# Side-chain substitutions in a minibinder against a DUF721 domain-containing protein

The starting design was an 81-residue, three-helix minibinder modelled against a DUF721 domain-containing protein.

Target sequence: MPIAKALAQHEGLARLGALLQASNRRMAVVQPALPGALVRFVKPGPVDEEGWTLLAANAAVAAKLRHLQPRLEDMLMEAGLVPSKVRVKVQSQGG

Starting binder: SDNILAAAFSSEHSENFYEDTFKALALFAEQNPDLSAEILEKAEEMYRNAMIYGGDDPEFAEYRERFEKAIARNKARLAAQ

This is the structural model for those sequences.
Amino acid sequence: MPIAKALAQHEGLARLGALLQASNRRMAVVQPALPGALVRFVKPGPVDEEGWTLLAANAAVAAKLRHLQPRLEDMLMEAGLVPSKVRVKVQSQGG
Amino acid sequence: SDNILAAAFSSEHSENFYEDTFKALALFAEQNPDLSAEILEKAEEMYRNAMIYGGDDPEFAEYRERFEKAIARNKARLAAQ
Repeated sequence: MPIAKALAQHEGLARLGALLQASNRRMAVVQPALPGALVRFVKPGPVDEEGWTLLAANAAVAAKLRHLQPRLEDMLMEAGLVPSKVRVKVQSQGG
Repeated sequence: SDNILAAAFSSEHSENFYEDTFKALALFAEQNPDLSAEILEKAEEMYRNAMIYGGDDPEFAEYRERFEKAIARNKARLAAQ
């Protein structure tokens, strides 16, 4: 395999790894604010320059997360995790 | 282009995040049968991180199984050197 291709794939892997770590770190911070019955239906999603996505299993969970959104953003800000904005999306079922 | 990892970075398709992540890891491992030990360790670390919150979703079991199989083959190659 050409060296340029191997280096490009390595950089992509490192970026995905950093994204996963940043997402998991944020989830660990906000999880105490999630009702226990809700937490199993919520997964951390990607982080970008504008914010962090929380993935809800369905629309009812998403609606509950949106009510909590200001609280979660405050927790991220207090933890020094920037950007602190939270987006809520319903997780796709694959395919 | 053919960068299989690029899809996992897209915030536009963030509702597919775990599918894209496990798919990207599986395809990466399958397309690179001669990885260095260092890159293998990094790929396994990423897999463990994805498994923390994505590991109990049966919808992505195929990609998880493919990744594990491809990594095992890669490790067997290194051990045979």

All three binder helices lay against a helical stretch of the target bearing Leu13, Leu16 and Leu20. The binder's first loop reached the target's strands near Pro46 and Lys89, and binder Asp57 formed a salt bridge with target Lys43. All structures and binding effects were computed, not measured. Each mutant was compared with the baseline, the best design up to that point.

## 1. Q31S

Binder Gln31, in helix 2, grazed target Gln9. Consider its replacement by serine, which tended to leave predicted binding alone. Ser31 made no lasting contact, suggesting that the original touch mattered little. The baseline was kept.

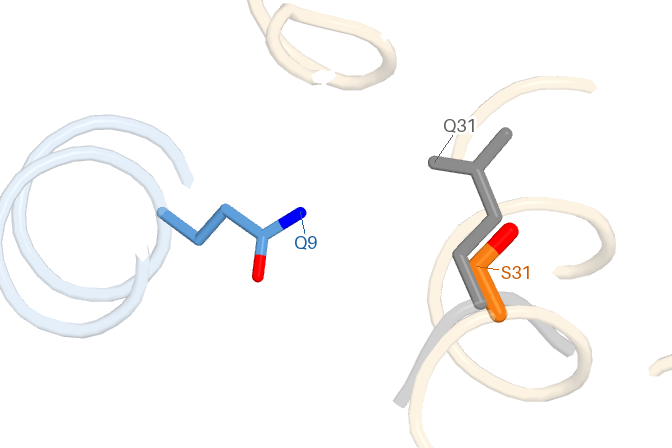
Q31S near target Gln9, with the old side chain gray, the new one orange and the target blue. Here and below, any dashes link polar atoms that lie close in one sampled model; the discussion ignores those that don't recur across predictions.

## 2. N49G

Binder Asn49, in helix 3, hydrogen-bonded through its backbone to target Asn24. Owing to N49G, the modelled complex strengthened, and this mutant became the baseline. Glycine kept that bond. Binder Thr21 and Leu25 gained packing on target Leu16 while binder Ala8 lost it, so the helices may have settled differently.

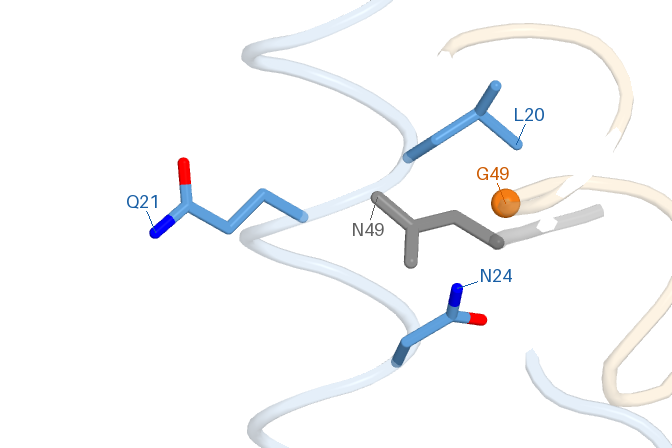
N49G beside target Leu20, Gln21 and Asn24.

## 3. F17I/A50W

Binder Phe17, in helix 2, contacted target Leu19, Leu20, Gly45 and Pro46; binder Ala50, in helix 3, also met Leu20. In the baseline, F17I/A50W seemed highly unfavorable to predicted binding and was discarded. No reliable binding arrangement emerged. Lost aromatic packing, crowding by tryptophan, or both could have been responsible.

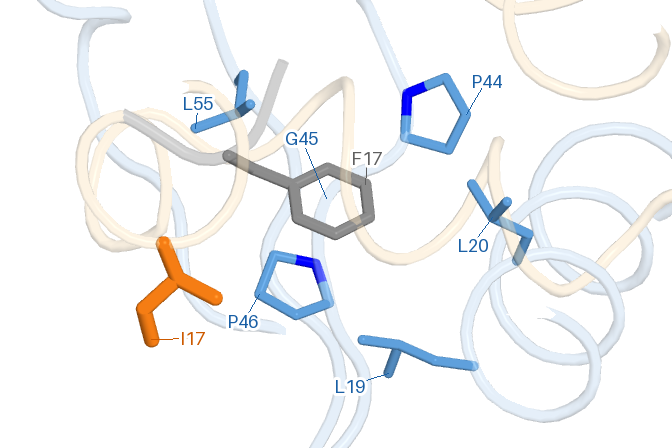
F17I, overlaid on the earlier pose, near target Leu19, Leu20, Gly45 and Pro46.

## 4. N3Q/I39Q

Binder Asn3 had no regular partner, whereas Ile39, in helix 3, rested against target Gln9 and His10. Glutamine at both positions tended to worsen predicted binding and was not retained. Neither new residue held a contact, and binder Phe28 and Asn32 lost target Gln9, suggesting that this end of the interface had loosened.

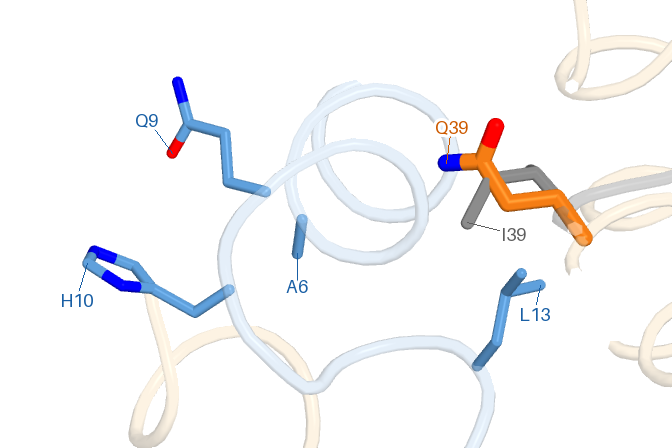
I39Q near target Gln9, His10 and Leu13.

## 5. E19Y/F60L

Binder Glu19, in helix 2, brushed target Gly94 and Gly95; binder loop residue Phe60 brushed target Gln91, Ser92 and Gly94. With E19Y/F60L, the modelled complex weakened, so the baseline stood. Neither replacement engaged the target steadily, although losing such faint contacts hardly explained the decline.

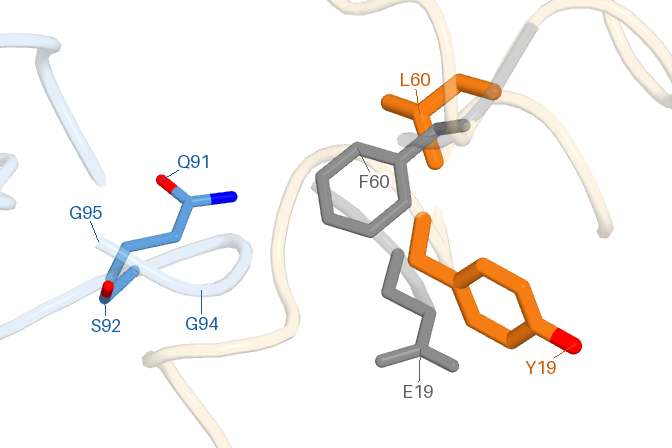
E19Y/F60L near target Gln91, Ser92, Gly94 and Gly95.

## 6. N16L/M46N

Binder loop residue Asn16 hydrogen-bonded to target Ser92, and binder Met46, in helix 3, covered target Leu13, Leu16 and Gly17. N16L/M46N appeared severely detrimental to predicted binding and was dropped. The binder could not be placed with confidence. Leucine cannot form a side-chain hydrogen bond, and asparagine suits a nonpolar patch poorly, so either might have contributed.

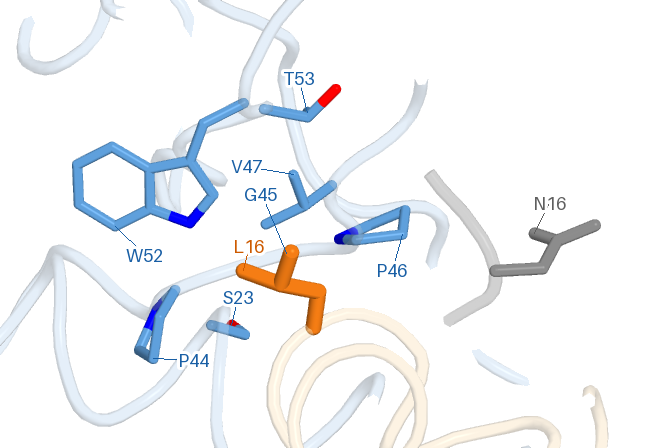
N16L, overlaid on the earlier pose, near target Pro44, Pro46 and Thr53.

## 7. L5F/S14P

Binder Leu5, in helix 1, touched target Gly12 and Leu13. Binder Ser14, in the first loop, met target Pro46 and Thr53 and hydrogen-bonded to Lys89. Consider L5F/S14P, which tended to improve predicted binding and became the baseline. Phe5 additionally reached target Gln9 and Leu16, while Pro14 packed against all of serine's former partners. Broader packing or a stiffer loop may have outweighed losing both the hydrogen bond and binder Glu15's salt bridge to target Lys89.

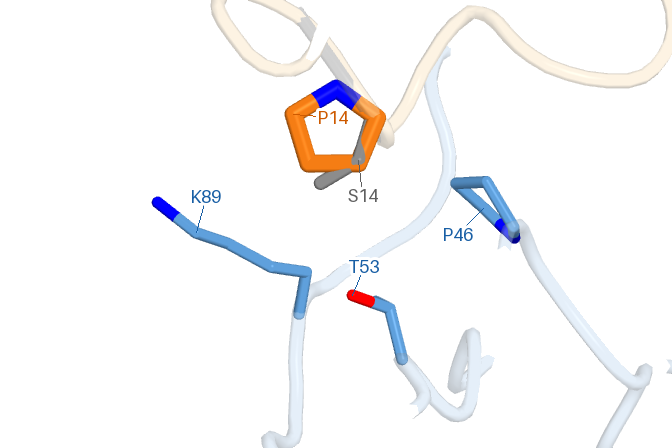
S14P beside target Pro46, Thr53 and Lys89.

## 8. F9L/M46T

Binder Phe9, in helix 1, lay on target Gly12, Arg15 and Leu16, and binder Met46 on target Leu13, Leu16 and Gly17. Owing to F9L/M46T, the computed complex strengthened, giving a new baseline. Leu9 gave up Gly12, Thr46 kept methionine's partners, and binder Ala8 and Ser11 engaged target Leu16 and Asp48, respectively. The smaller side chains perhaps fitted more closely, with threonine offering a methyl group that asparagine lacked.

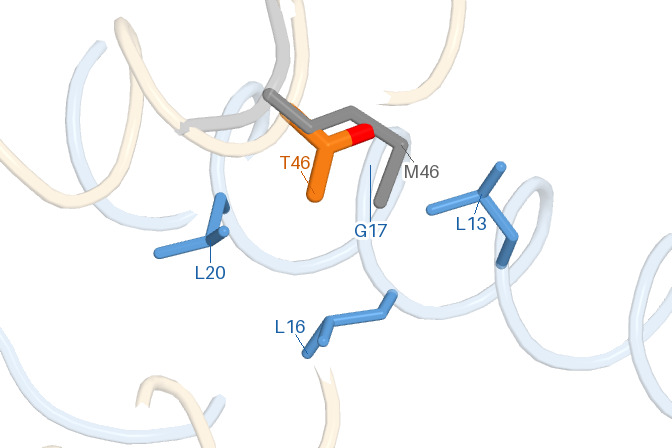
M46T against target Leu13, Leu16, Gly17 and Leu20.

## 9. K42L/G49N

In binder helix 3, Lys42 leaned on target Leu13, and the binder's Gly49 backbone bonded to target Asn24. K42L/G49N seemed inconsequential for predicted binding, and the baseline remained. Leu42 added target Ala14, and Asn49 kept the backbone bond. Either glycine's earlier advantage depended on its surroundings, or Leu42 offset its loss.

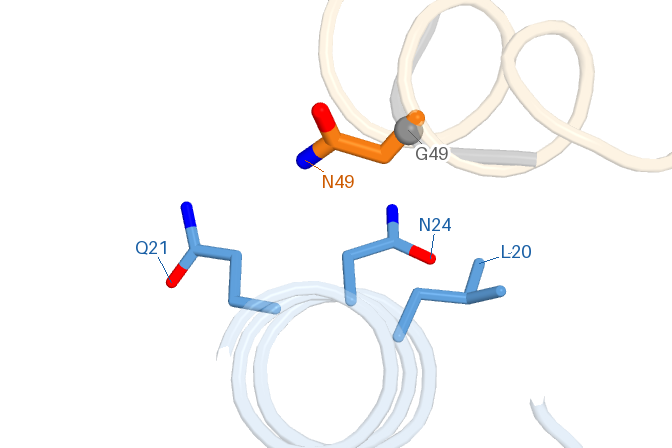
G49N beside target Leu20, Gln21 and Asn24.

## 10. P14D/I39S

Binder Pro14 sat against target Pro46, Thr53 and Lys89, and binder Ile39 against target His10. P14D/I39S tended to leave predicted binding unchanged and was not adopted. Asp14 added a hydrogen bond to target Thr53 and salt bridges to Arg87 and Lys89; Ser39 hydrogen-bonded to target His10. These bonds may only have repaid the cost of removing water from polar groups.

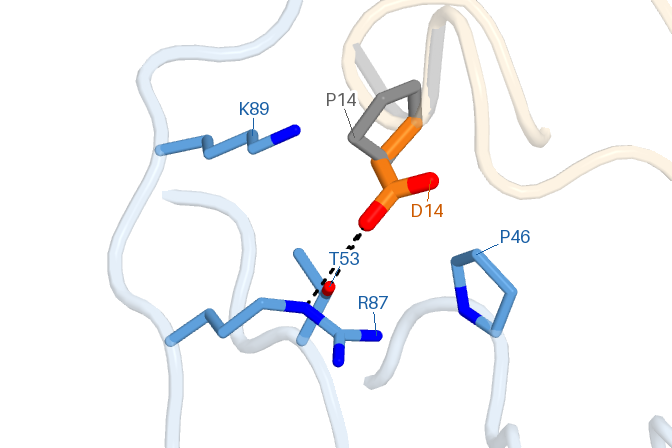
P14D among target Pro46, Thr53, Arg87 and Lys89.

## 11. I39Q/A50V

Binder Ile39 and Ala50 touched target His10 and Leu20, respectively. With I39Q/A50V, the modelled complex held about as before, and the baseline stayed. Both contacts persisted. Position 50 apparently had room for valine, and Gln39, part of the poorer mutant 4, was tolerated here.

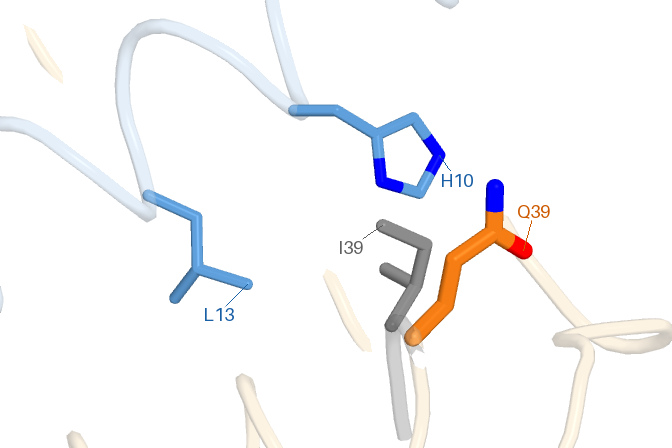
I39Q near target His10 and Leu13.

## 12. D2Q

Binder Asp2, near the amino terminus, skimmed target Lys5. Placed in the baseline, D2Q appeared immaterial to predicted binding and was not kept. Gln2 touched the lysine just as lightly, suggesting that the negative charge had contributed little.

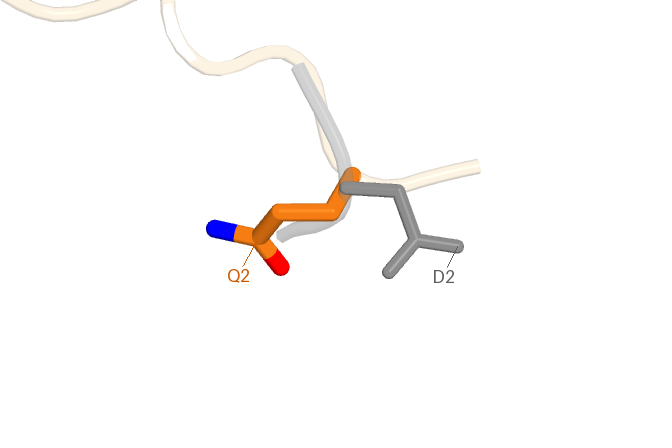
D2Q, with no target residue near enough to draw.

## 13. I39E/G49Q

Binder Ile39 met target His10, while binder Gly49 bonded to target Asn24. Consider I39E/G49Q, which tended to leave predicted binding alone and did not displace the baseline. Glu39 retained His10; Gln49 added packing on target Leu20 and a side-chain bond to Asn24. Binder Lys42 and Ala43 lost target Leu13, possibly cancelling any gain.

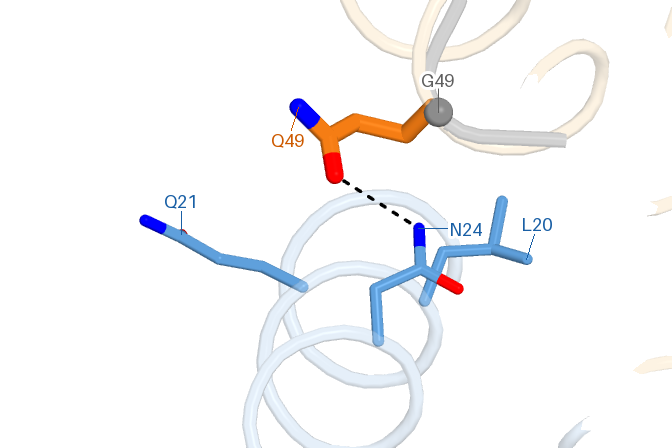
G49Q beside target Leu20, Gln21 and Asn24.

## 14. I39R/F60L

Binder Ile39 contacted target His10, and binder Phe60 grazed target Gln91 and Ser92. After I39R/F60L, the complex kept roughly its predicted strength, and the baseline stood. Arg39 still met His10, while Leu60 brushed target Gly94. Position 39 thus seemed to accept either charge.

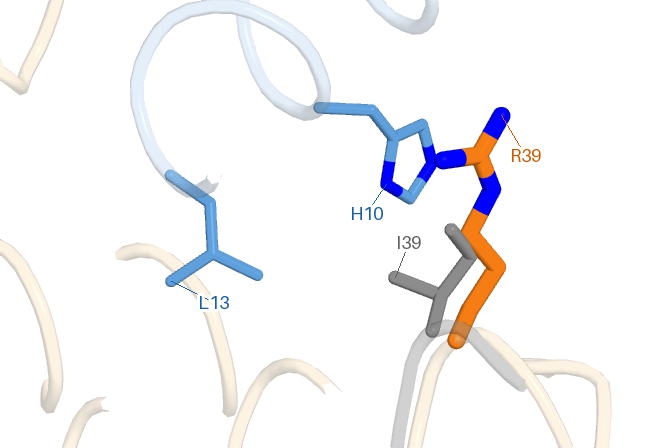
I39R near target His10 and Leu13.

## 15. I52H/G54Q

Late in binder helix 3, Ile52 and Gly54 only just reached target Asn24 and Lys43, respectively. I52H/G54Q seemed neutral for predicted binding and was set aside. Both replacements packed more fully on those partners, perhaps offset by the lost hydrogen bonds from binder Tyr53 and Asp57 to target Gln31 and Gln91.

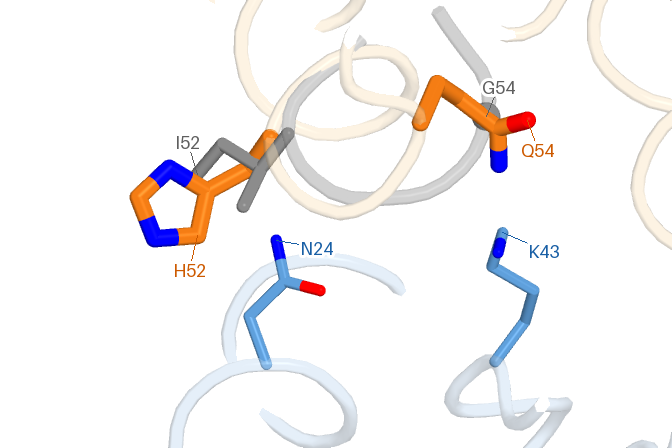
I52H/G54Q beside target Asn24 and Lys43.

## 16. I4P/F60L

Binder Ile4, just before helix 1, lay against target Gln9, while binder Phe60 skimmed target Gln91 and Ser92. I4P/F60L tended not to alter predicted binding, leaving the baseline in place. Pro4 kept Gln9, and Leu60 grazed target Gly94. This repeated tolerance of F60L pointed to E19Y as the likelier liability in mutant 5, though the backgrounds differed.

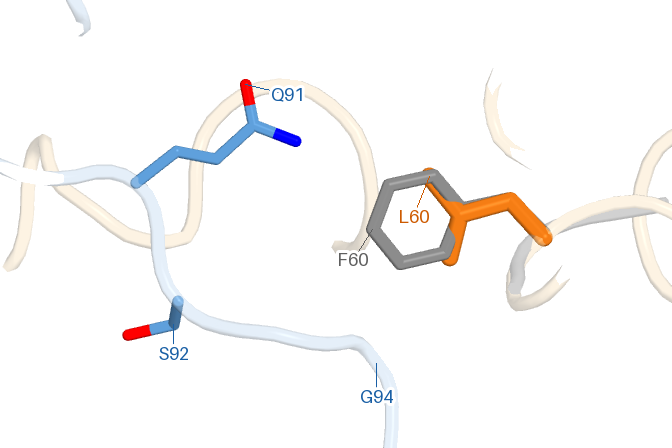
F60L near target Gln91, Ser92 and Gly94.

## 17. L25Y/A43W

Binder Leu25, in helix 2, touched target Leu16, and binder Ala43, in helix 3, touched target Leu13. Owing to L25Y/A43W, the modelled complex weakened, and the mutant was rejected. Both rings reached target Leu13, but binder Lys42 lost that leucine and binder Thr46 lost both. The added bulk probably pushed these neighbors away.

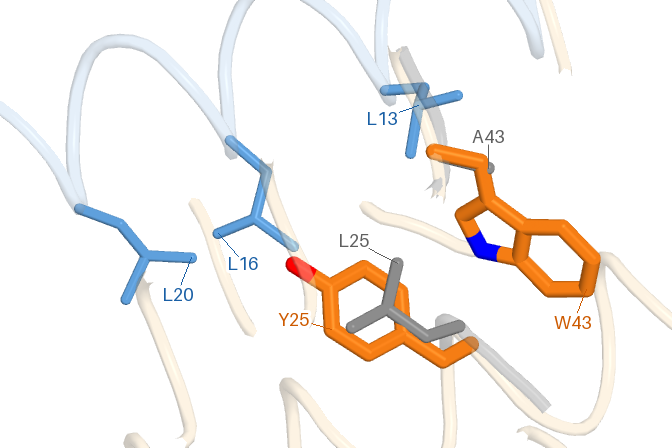
L25Y/A43W against target Leu13, Leu16 and Leu20.

## 18. I39F

Binder Ile39 rested on target His10. In the baseline, I39F seemed to make little difference to predicted binding and was not carried forward. Phe39 kept the same partner, so the larger ring apparently found no further useful surface.

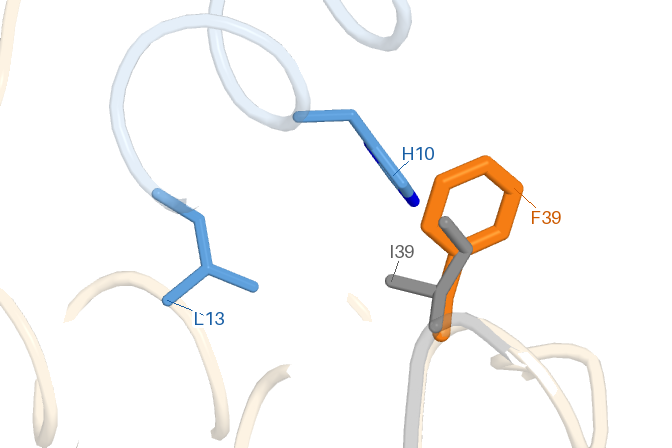
I39F near target His10 and Leu13.

## What the target wants from a binder

The best design was mutant 8, carrying L5F/F9L/S14P/M46T/N49G. It was predicted to bind far better than the starting design, with a confidently modelled interface.

Final binder: SDNIFAAALSSEHPENFYEDTFKALALFAEQNPDLSAEILEKAEETYRGAMIYGGDDPEFAEYRERFEKAIARNKARLAAQ

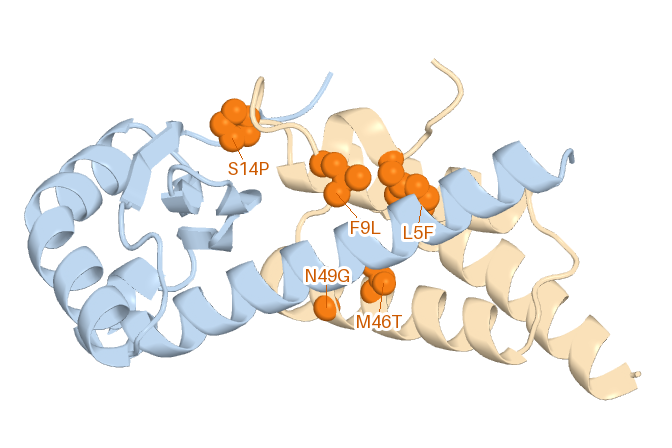
The final complex, with the target pale blue, the binder pale orange and side chains differing from the start as orange spheres.

The predictions favored closely fitted, largely nonpolar packing over target Leu13, Leu16 and Leu20. The binder supplied rings at Phe5, Phe17 and Phe28, leucines at 9 and 25, and compact residues at Ala43, Thr46 and Ala50. Most substitutions came in pairs, so individual preferences remained inferences; only N49G gave a predicted gain by itself.

Along the target's strands and tail, the preferred model placed binder Pro14 on target Pro46, although aspartate was also accommodated. Binder Tyr18 and Tyr53 packed on target Lys43, binder Asp57 countered its charge, and binder Asn16 hydrogen-bonded to target Ser92. Binder positions 2, 39 and 60 were permissive in the final background, and extra polar contacts brought no clear predicted benefit.

The predictions disfavored the pairs that put bulky rings at binder positions 25 and 43, combined loss of Phe17 with tryptophan at 50, or combined loss of Asn16 with asparagine at 46. They also argued against N3Q/I39Q and E19Y/F60L.